# Nanobody interface with a HigA family antidote protein

The binder covers the N-terminal loop of the target and the faces of several neighbouring helices, a surface that mixes exposed backbone, charged groups and hydrophobic side chains. The target is an addiction module antidote protein of the HigA family from Rhodospirillales, and the binder is a nanobody (VHH).

Target sequence: MARMGRRMHPGRVLREEYMEPMRLDATGLAQALGVPPSQIAPVIEDQGPMTSDLALRLARCFRTSPQFWLGLQTAYDLATTQARFGAEIEARVQPLAA

Starting nanobody: QVQLVESGGGSVQAGGSLRLSCVASGDTGDVYSVGWFRQAPGKEREGVAALFVIDRRTYYADSVKGRFTVSLDNAKNTVYLQMNSLKPEDTALYYCAAGELLRGRRDIFASMDYWGQGTQVTVSA

Predicted starting complex, target first:
Amino acid sequence: MARMGRRMHPGRVLREEYMEPMRLDATGLAQALGVPPSQIAPVIEDQGPMTSDLALRLARCFRTSPQFWLGLQTAYDLATTQARFGAEIEARVQPLAA
Amino acid sequence: QVQLVESGGGSVQAGGSLRLSCVASGDTGDVYSVGWFRQAPGKEREGVAALFVIDRRTYYADSVKGRFTVSLDNAKNTVYLQMNSLKPEDTALYYCAAGELLRGRRDIFASMDYWGQGTQVTVSA
Repeated sequence: MARMGRRMHPGRVLREEYMEPMRLDATGLAQALGVPPSQIAPVIEDQGPMTSDLALRLARCFRTSPQFWLGLQTAYDLATTQARFGAEIEARVQPLAA
Repeated sequence: QVQLVESGGGSVQAGGSLRLSCVASGDTGDVYSVGWFRQAPGKEREGVAALFVIDRRTYYADSVKGRFTVSLDNAKNTVYLQMNSLKPEDTALYYCAAGELLRGRRDIFASMDYWGQGTQVTVSA
């Protein structure tokens, strides 16, 4: 059973929820955040890194929590790792006996 | 496609409590928000309580703040509404709703894409 929100990528949310409605491009966002465009453009495209510094800046800018942005990245990374390595991990790592 | 099934409605006297449940099924990976709405006869449907699924930040209508609590058990894909100190004015058909990625919406209650059939809550004086 798939958990809710596991495919909610931070770049997708940032583009569709915040940037597009405000007609804000990467350069404009970088100015609002006080960072170089090179720091935010990869985050917009879900290529990372979503740092704590950027999460705090995004939270301030868009009146979210910083945990919102970091949580989106964590859920995406976990889902990706599970898809790629999950079966191997389950085969090679066993629960410890009680 | 996401299917939502509510339960837990019923009749209760004023001052009482009820807990509503909503089980989500189907392709829930893109669900961004979940919440509860209500509609009394002859009135427009209104948002009651909602949360974002990732950080669990909650939002409530002013009329229910301090009395209602929305929560999520994401391991069970289940959303709850704990309703305390119920009033006759809370009588309504309560709907579970879920939203996918927002499309420029500023209001969590305006973002819902999927709806349940509703569960009746009746509060007698």

All structures and effects described here are predictions from a structural model, plausible but untested by experiment. Numbering runs sequentially along each chain, without an antibody scheme. Every mutation is in the binder, and each variant is made from and compared with the running best, initially the starting nanobody.

## CDR1 and the target's N-terminal loop

The first variant changes tyrosine 32 to aspartate, replacing a ring that rests against target Met8, Val13 and Phe68. Predicted affinity decreases, and the starting design stays. The model cannot place this variant reliably, perhaps because a short, charged side chain suits that hydrophobic patch poorly.

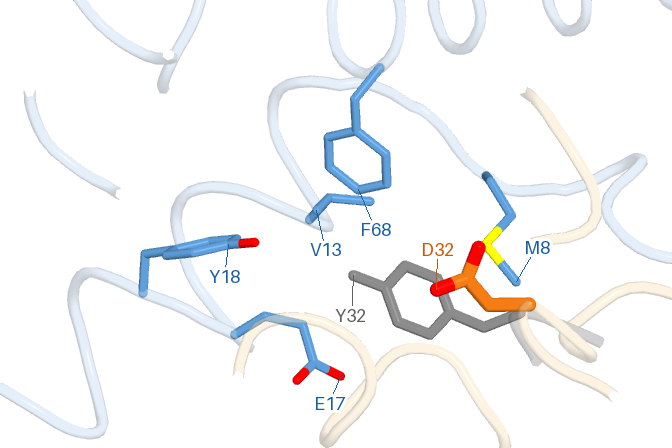
Tyrosine 32 to aspartate, with the old side chain in gray, the new one in orange, and target residues including Met8, Val13 and Phe68 in blue. These views use one predicted model apiece and draw its polar contacts as dashes; some don't hold up in repeat predictions, and the text doesn't count them.

Glycine 29 to glutamate alters a residue whose backbone hydrogen-bonds to the backbone of target Gly5, Arg6 and Arg7. The variant is a better predicted binder and becomes the running best. Glu29 keeps those bonds and lies against target Arg6, while binder Tyr32 gains hydrogen bonds to the backbone of target Arg7 and Met8. These additions apparently outweigh contacts lost by binder Asp27 and Thr28, and an acidic side chain plausibly suits this arginine-rich loop.

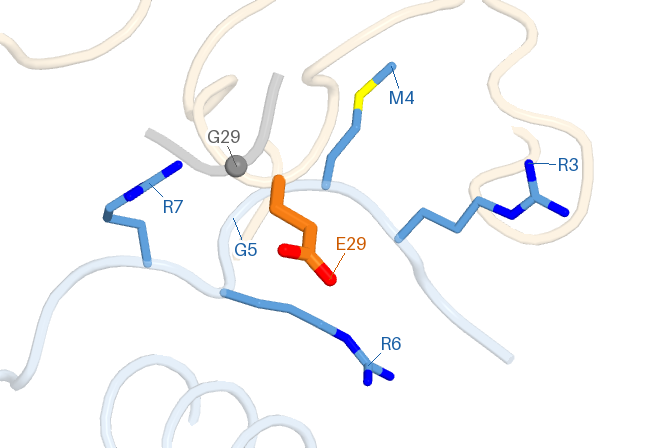
Glycine 29 to glutamate, beside target residues Arg3 through Arg7.

## CDR3 and CDR1 across the helices and loop

One variant combines threonine 28 to valine, leucine 102 to alanine and glycine 104 to histidine. Thr28 only grazes target Arg3 through Gly5, and the backbones of Leu102 and Gly104 hydrogen-bond to target Glu17. The set is expected to enhance affinity, and all three are carried forward. Val28 meets target Ala2 and Arg3, and Ala102 meets target Val13. His104 sits against target Thr64 and Phe68, its backbone bonding to target Tyr18, and binder Arg103 gains contacts with target Glu17 and Tyr18. CDR3 seems to fit more closely, though no single mutation can take the credit.

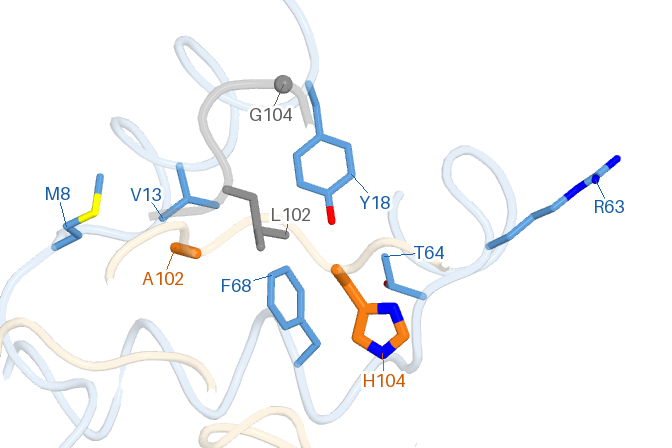
Glycine 104 to histidine and leucine 102 to alanine near target Val13, Tyr18, Thr64 and Phe68, with the old binder laid onto the new pose.

Histidine 104 to glycine is paired with alanine 110 to glycine. His104 touches target Tyr18, Thr64 and Phe68, whereas Ala110 has no lasting contact. The result is a predicted loss, so neither is kept. Neither glycine holds the target, and binder Ala102 and Arg103 lose contacts with target Val13 and Glu17, respectively. Losing the ring may loosen the loop, as may added flexibility at position 110.

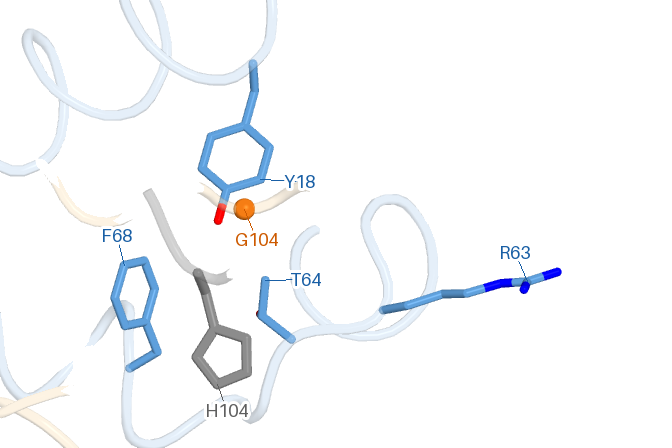
Histidine 104 to glycine, with target Tyr18, Arg63, Thr64 and Phe68.

Glutamate 29 to serine comes with alanine 102 to phenylalanine and histidine 104 to glycine. In the running best, Glu29 forms a salt bridge with target Arg7, Ala102 touches target Val13, and His104 lies against target Thr64 and Phe68. This is a far poorer predicted binder and is dropped. Ser29 retains the backbone bonds without the salt bridge, Phe102 offers only a backbone bond to target Glu17, and Gly104 hardly reaches the target. Binder Arg103 also loses contacts, so the cost probably comes from weakening both loops.

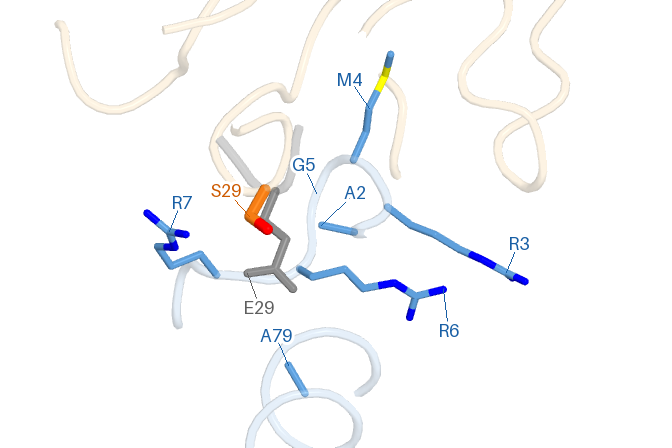
Glutamate 29 to serine, alongside target Ala2 through Arg7.

Tyrosine 32 to phenylalanine removes the hydroxyl from a residue that contacts target Gly5, Met8 and Leu72 and hydrogen-bonds to the backbone of target Arg7 and Met8. Predicted affinity decreases sharply, and tyrosine stays. Phe32 keeps the ring contacts but neither hydrogen bond, and binder Leu101 slips off target Glu17. The hydroxyl therefore looks like an important anchor to the target's backbone.

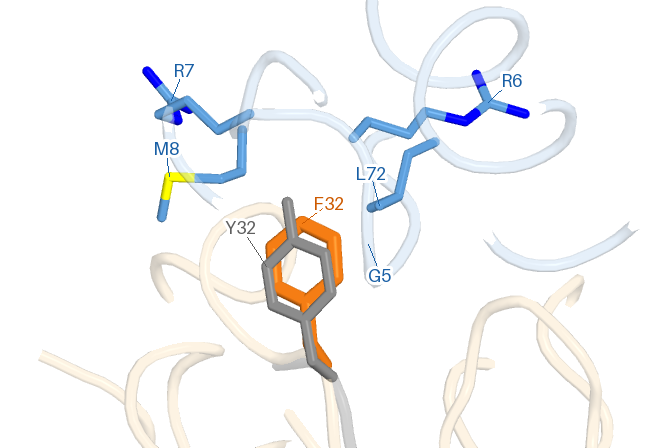
Tyrosine 32 to phenylalanine, among target Gly5 through Met8 and Leu72.

Leucine 101 to asparagine replaces a side chain that leans on target Glu17. Predicted affinity is essentially unchanged, and the running best keeps leucine. Asn101 only brushes that glutamate, which suggests the leucine contact contributes little.

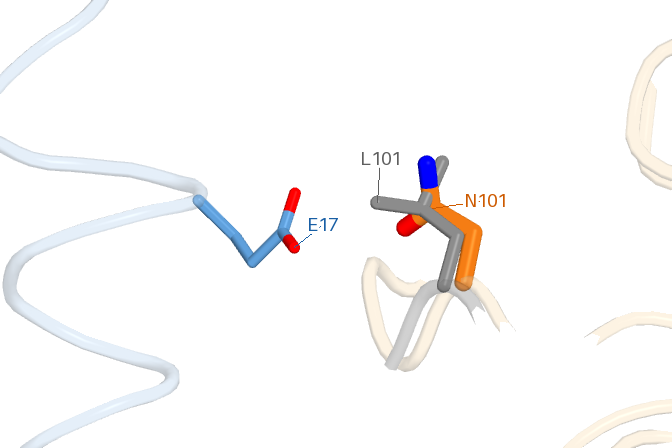
Leucine 101 to asparagine, next to target Glu17.

Aspartate 30 to glutamine, arginine 57 to glycine and alanine 102 to aspartate are made together. Asp30 forms a salt bridge with target Arg7, Arg57 skims target Arg63, and Ala102 touches target Val13. The combination is expected to hurt greatly and is discarded. Gln30 and Asp102 make only marginal contact, and Gly57 makes no stable one. Binder positions 29 and 30 both lose their salt bridges to target Arg7, although binder Asp27 gains one. Weaker charge pairing could be responsible, as could placing Asp102 near the target's acidic Glu17.

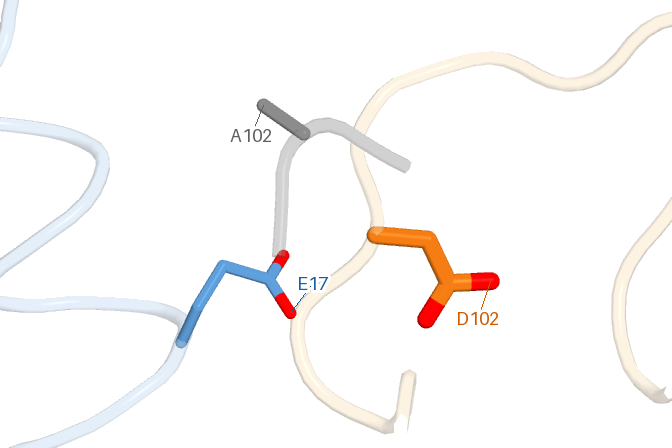
Alanine 102 to aspartate near target Glu17, with the old binder superimposed on the new pose.

## CDR2 and the surroundings of target Met4

Arginine 57 to phenylalanine, alone, changes the residue at the fringe of target Arg63. It is expected neither to help nor to hurt, and is not adopted. Phe57 finds no lasting partner, consistent with a position at the edge of the interface.

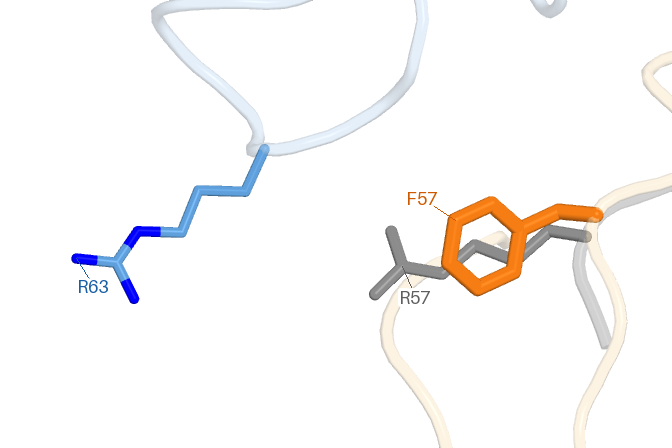
Arginine 57 to phenylalanine, with target Arg63.

Valine 34 to isoleucine is combined with alanine 110 to glycine. Val34 touches target Met4, while Ala110 makes no stable contact. The pair is expected to reduce affinity and is left behind. Ile34 still meets target Met4, but binder Asn74 no longer rests against that methionine, and binder Arg103 leaves target Tyr18. Either crowding at position 34 or a looser CDR3 could explain the result.

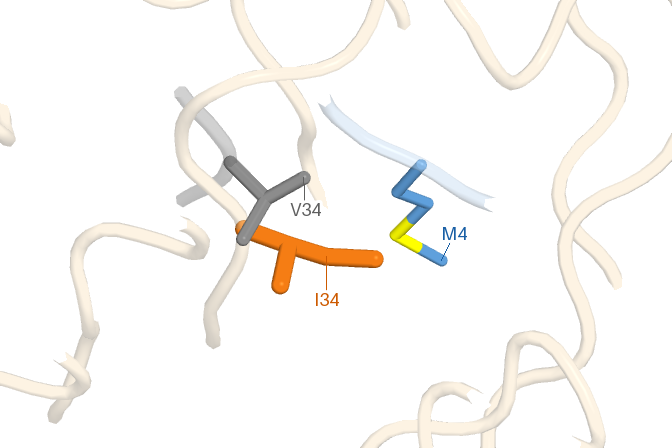
Valine 34 to isoleucine, beside target Met4.

Valine 34 to glycine is combined with phenylalanine 52 to asparagine. Val34 touches target Met4, while Phe52 has no consistent partner on the target. Predicted affinity increases, and both mutations enter the running best. Gly34 gives up the methionine contact, and Asn52 settles against target Phe68. Smaller residues may let the surfaces fit together more easily, but the two effects cannot be separated.

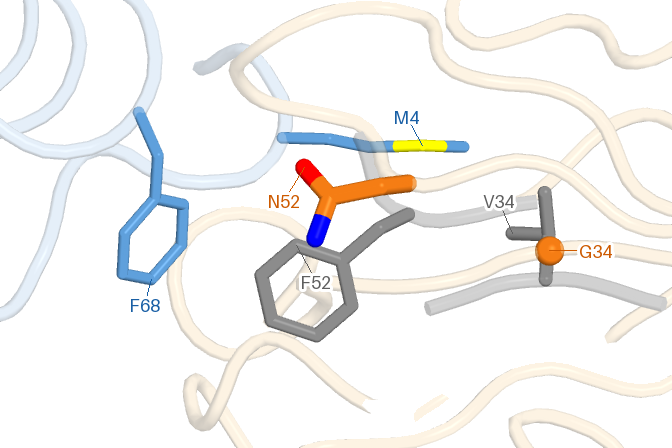
Phenylalanine 52 to asparagine and valine 34 to glycine, with target Met4 and Phe68.

## Around target Glu17

Leucine 101 to glutamate changes a residue that now only grazes target Glu17. It gives a predicted gain and is carried forward. Glu101 lies against that glutamate, bringing two negative charges close together. These would ordinarily repel, so the contacts do not readily explain the gain.

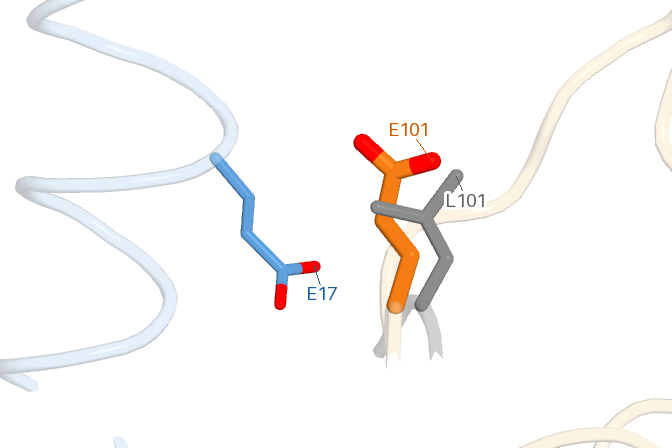
Leucine 101 to glutamate, next to target Glu17.

Aspartate 55 to arginine accompanies glutamate 101 to methionine and arginine 103 to lysine. Asp55 hydrogen-bonds to target Ser65 and touches target Phe68, Glu101 contacts target Glu17, and Arg103 holds target Glu17 and Tyr18. The predicted loss is large, and the running best stands. The binder shifts: Arg55 takes up target Glu17 and Tyr18, Met101 moves to target Arg7, Met8 and Arg12, and Lys103 has no stable partner. Binder Tyr32 loses part of its hold, suggesting that the new contacts come at the expense of more valuable ones.

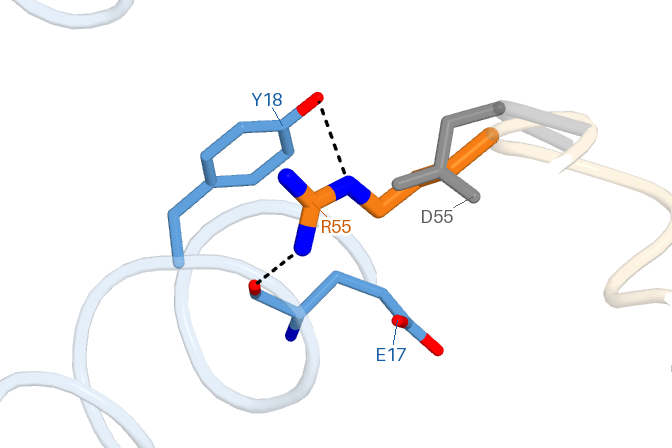
Aspartate 55 to arginine near target Glu17 and Tyr18, with the old binder overlaid on the new pose.

## The N-terminal loop and its neighbouring surfaces

Glutamate 29 to tryptophan is paired with aspartate 55 to isoleucine. Glu29 runs along the target's loop and pairs with its Arg7, while Asp55 contacts target Ser65 and Phe68. The variant is a much poorer predicted binder and is set aside. No reliable binding arrangement emerges, possibly because the hydrophobic replacements can form neither the salt bridge nor the hydrogen bond to serine.

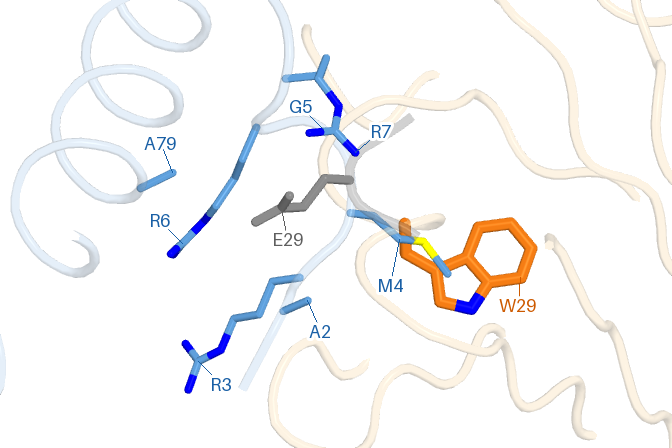
Glutamate 29 to tryptophan beside target Ala2 through Arg7, with the variant laid onto the earlier design's pose.

Valine 53 to arginine replaces one of the side chains touching target Met4. It is expected to reduce affinity severely, so valine stays. The model does not settle on a trustworthy complex. A long, charged side chain probably cannot fit the largely hydrophobic pocket around the methionine.

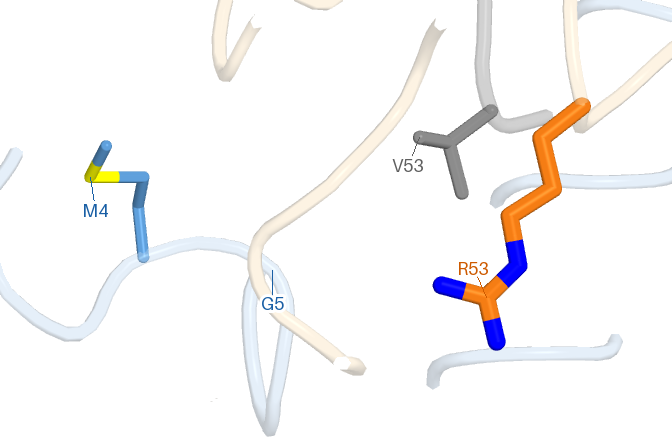
Valine 53 to arginine, with target Met4 and Gly5.

Glutamate 101 to asparagine removes the negative charge lying against target Glu17. Predicted affinity decreases, and glutamate is retained. Asn101 scarcely reaches target Glu17, and the backbones of binder Ala102 and Arg103 lose their hydrogen bonds to it. Since asparagine earlier matches leucine, glutamate may position this loop better than either, for reasons that remain unclear.

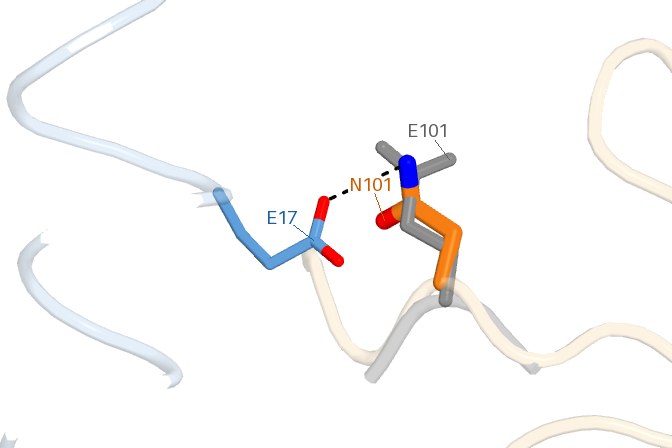
Glutamate 101 to asparagine, beside target Glu17.

Glutamate 29 to glycine and histidine 104 to glycine restore two starting residues. Glu29 lies against target Ala2, Arg6 and Arg7, and His104 against target Thr64 and Phe68. Together the mutations are expected to hurt, and neither is kept. Gly29 preserves only the backbone bonds, Gly104 just brushes target Glu17, and binder Glu101 loses contact with that residue. The missing side-chain contacts in both loops are the likely cause.

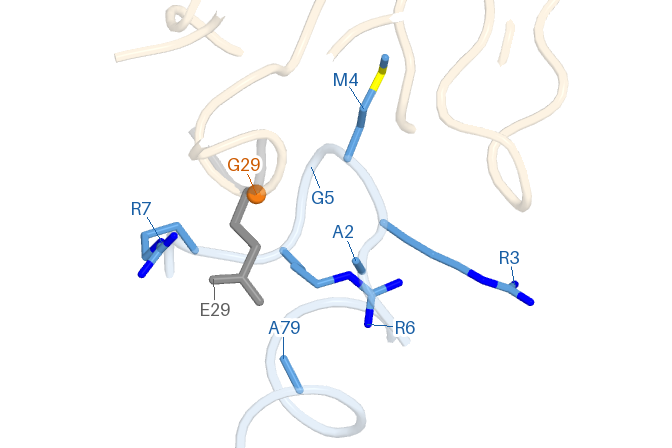
Glutamate 29 to glycine, alongside target Ala2 through Arg7.

## The whole interface

The overall best design is the variant that introduces leucine 101 to glutamate. It also carries threonine 28 to valine, glycine 29 to glutamate, valine 34 to glycine, phenylalanine 52 to asparagine, leucine 102 to alanine and glycine 104 to histidine. It is a far better predicted binder than the start, with a confidently modelled interface.

Its sequence: QVQLVESGGGSVQAGGSLRLSCVASGDVEDVYSGGWFRQAPGKEREGVAALNVIDRRTYYADSVKGRFTVSLDNAKNTVYLQMNSLKPEDTALYYCAAGEEARHRRDIFASMDYWGQGTQVTVSA

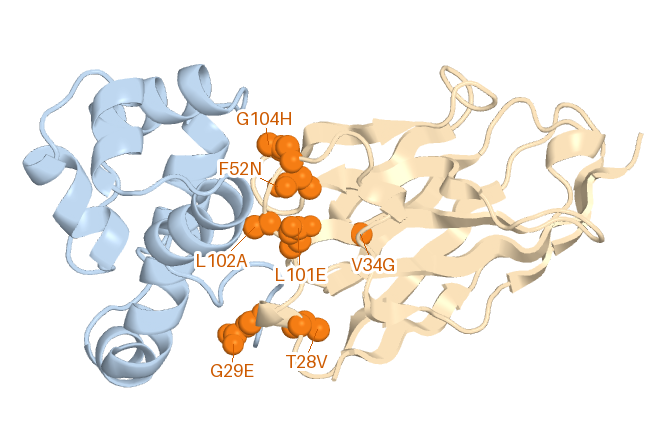
The whole complex, with the target in pale blue, the binder in pale orange and the side chains that differ from the start as orange spheres.

The predictions favor a CDR1 that pairs backbone to backbone with the target's N-terminal loop through binder positions 29 and 31. They favor acidic side chains at 29 and 30 facing target Arg7, and tyrosine, with its hydroxyl, at 32. Target Met4 sits among binder Val31, Val53, Leu72 and Asn74, where a compact hydrophobic residue at 53 is preferred to arginine.

On the helices, the favored design places hydrophobic Ile54 against target Phe68, Gly71 and Leu72, and hydrogen-bonding Asp55 beside target Ser65. Its CDR3 has glutamate at 101, a small residue at 102 against target Val13, arginine at 103 over target Glu17 and Tyr18, and histidine at 104 against target Thr64 and Phe68. Support for binder positions 30, 55 and 102 to 104 comes only from combined mutations, and position 54 is untested.

Binder position 57 appears tolerant. The predictions argue against removing the hydroxyl at 32, putting bulk and charge at 53, stripping away the acids that face target Arg7, or cutting position 104 back to glycine.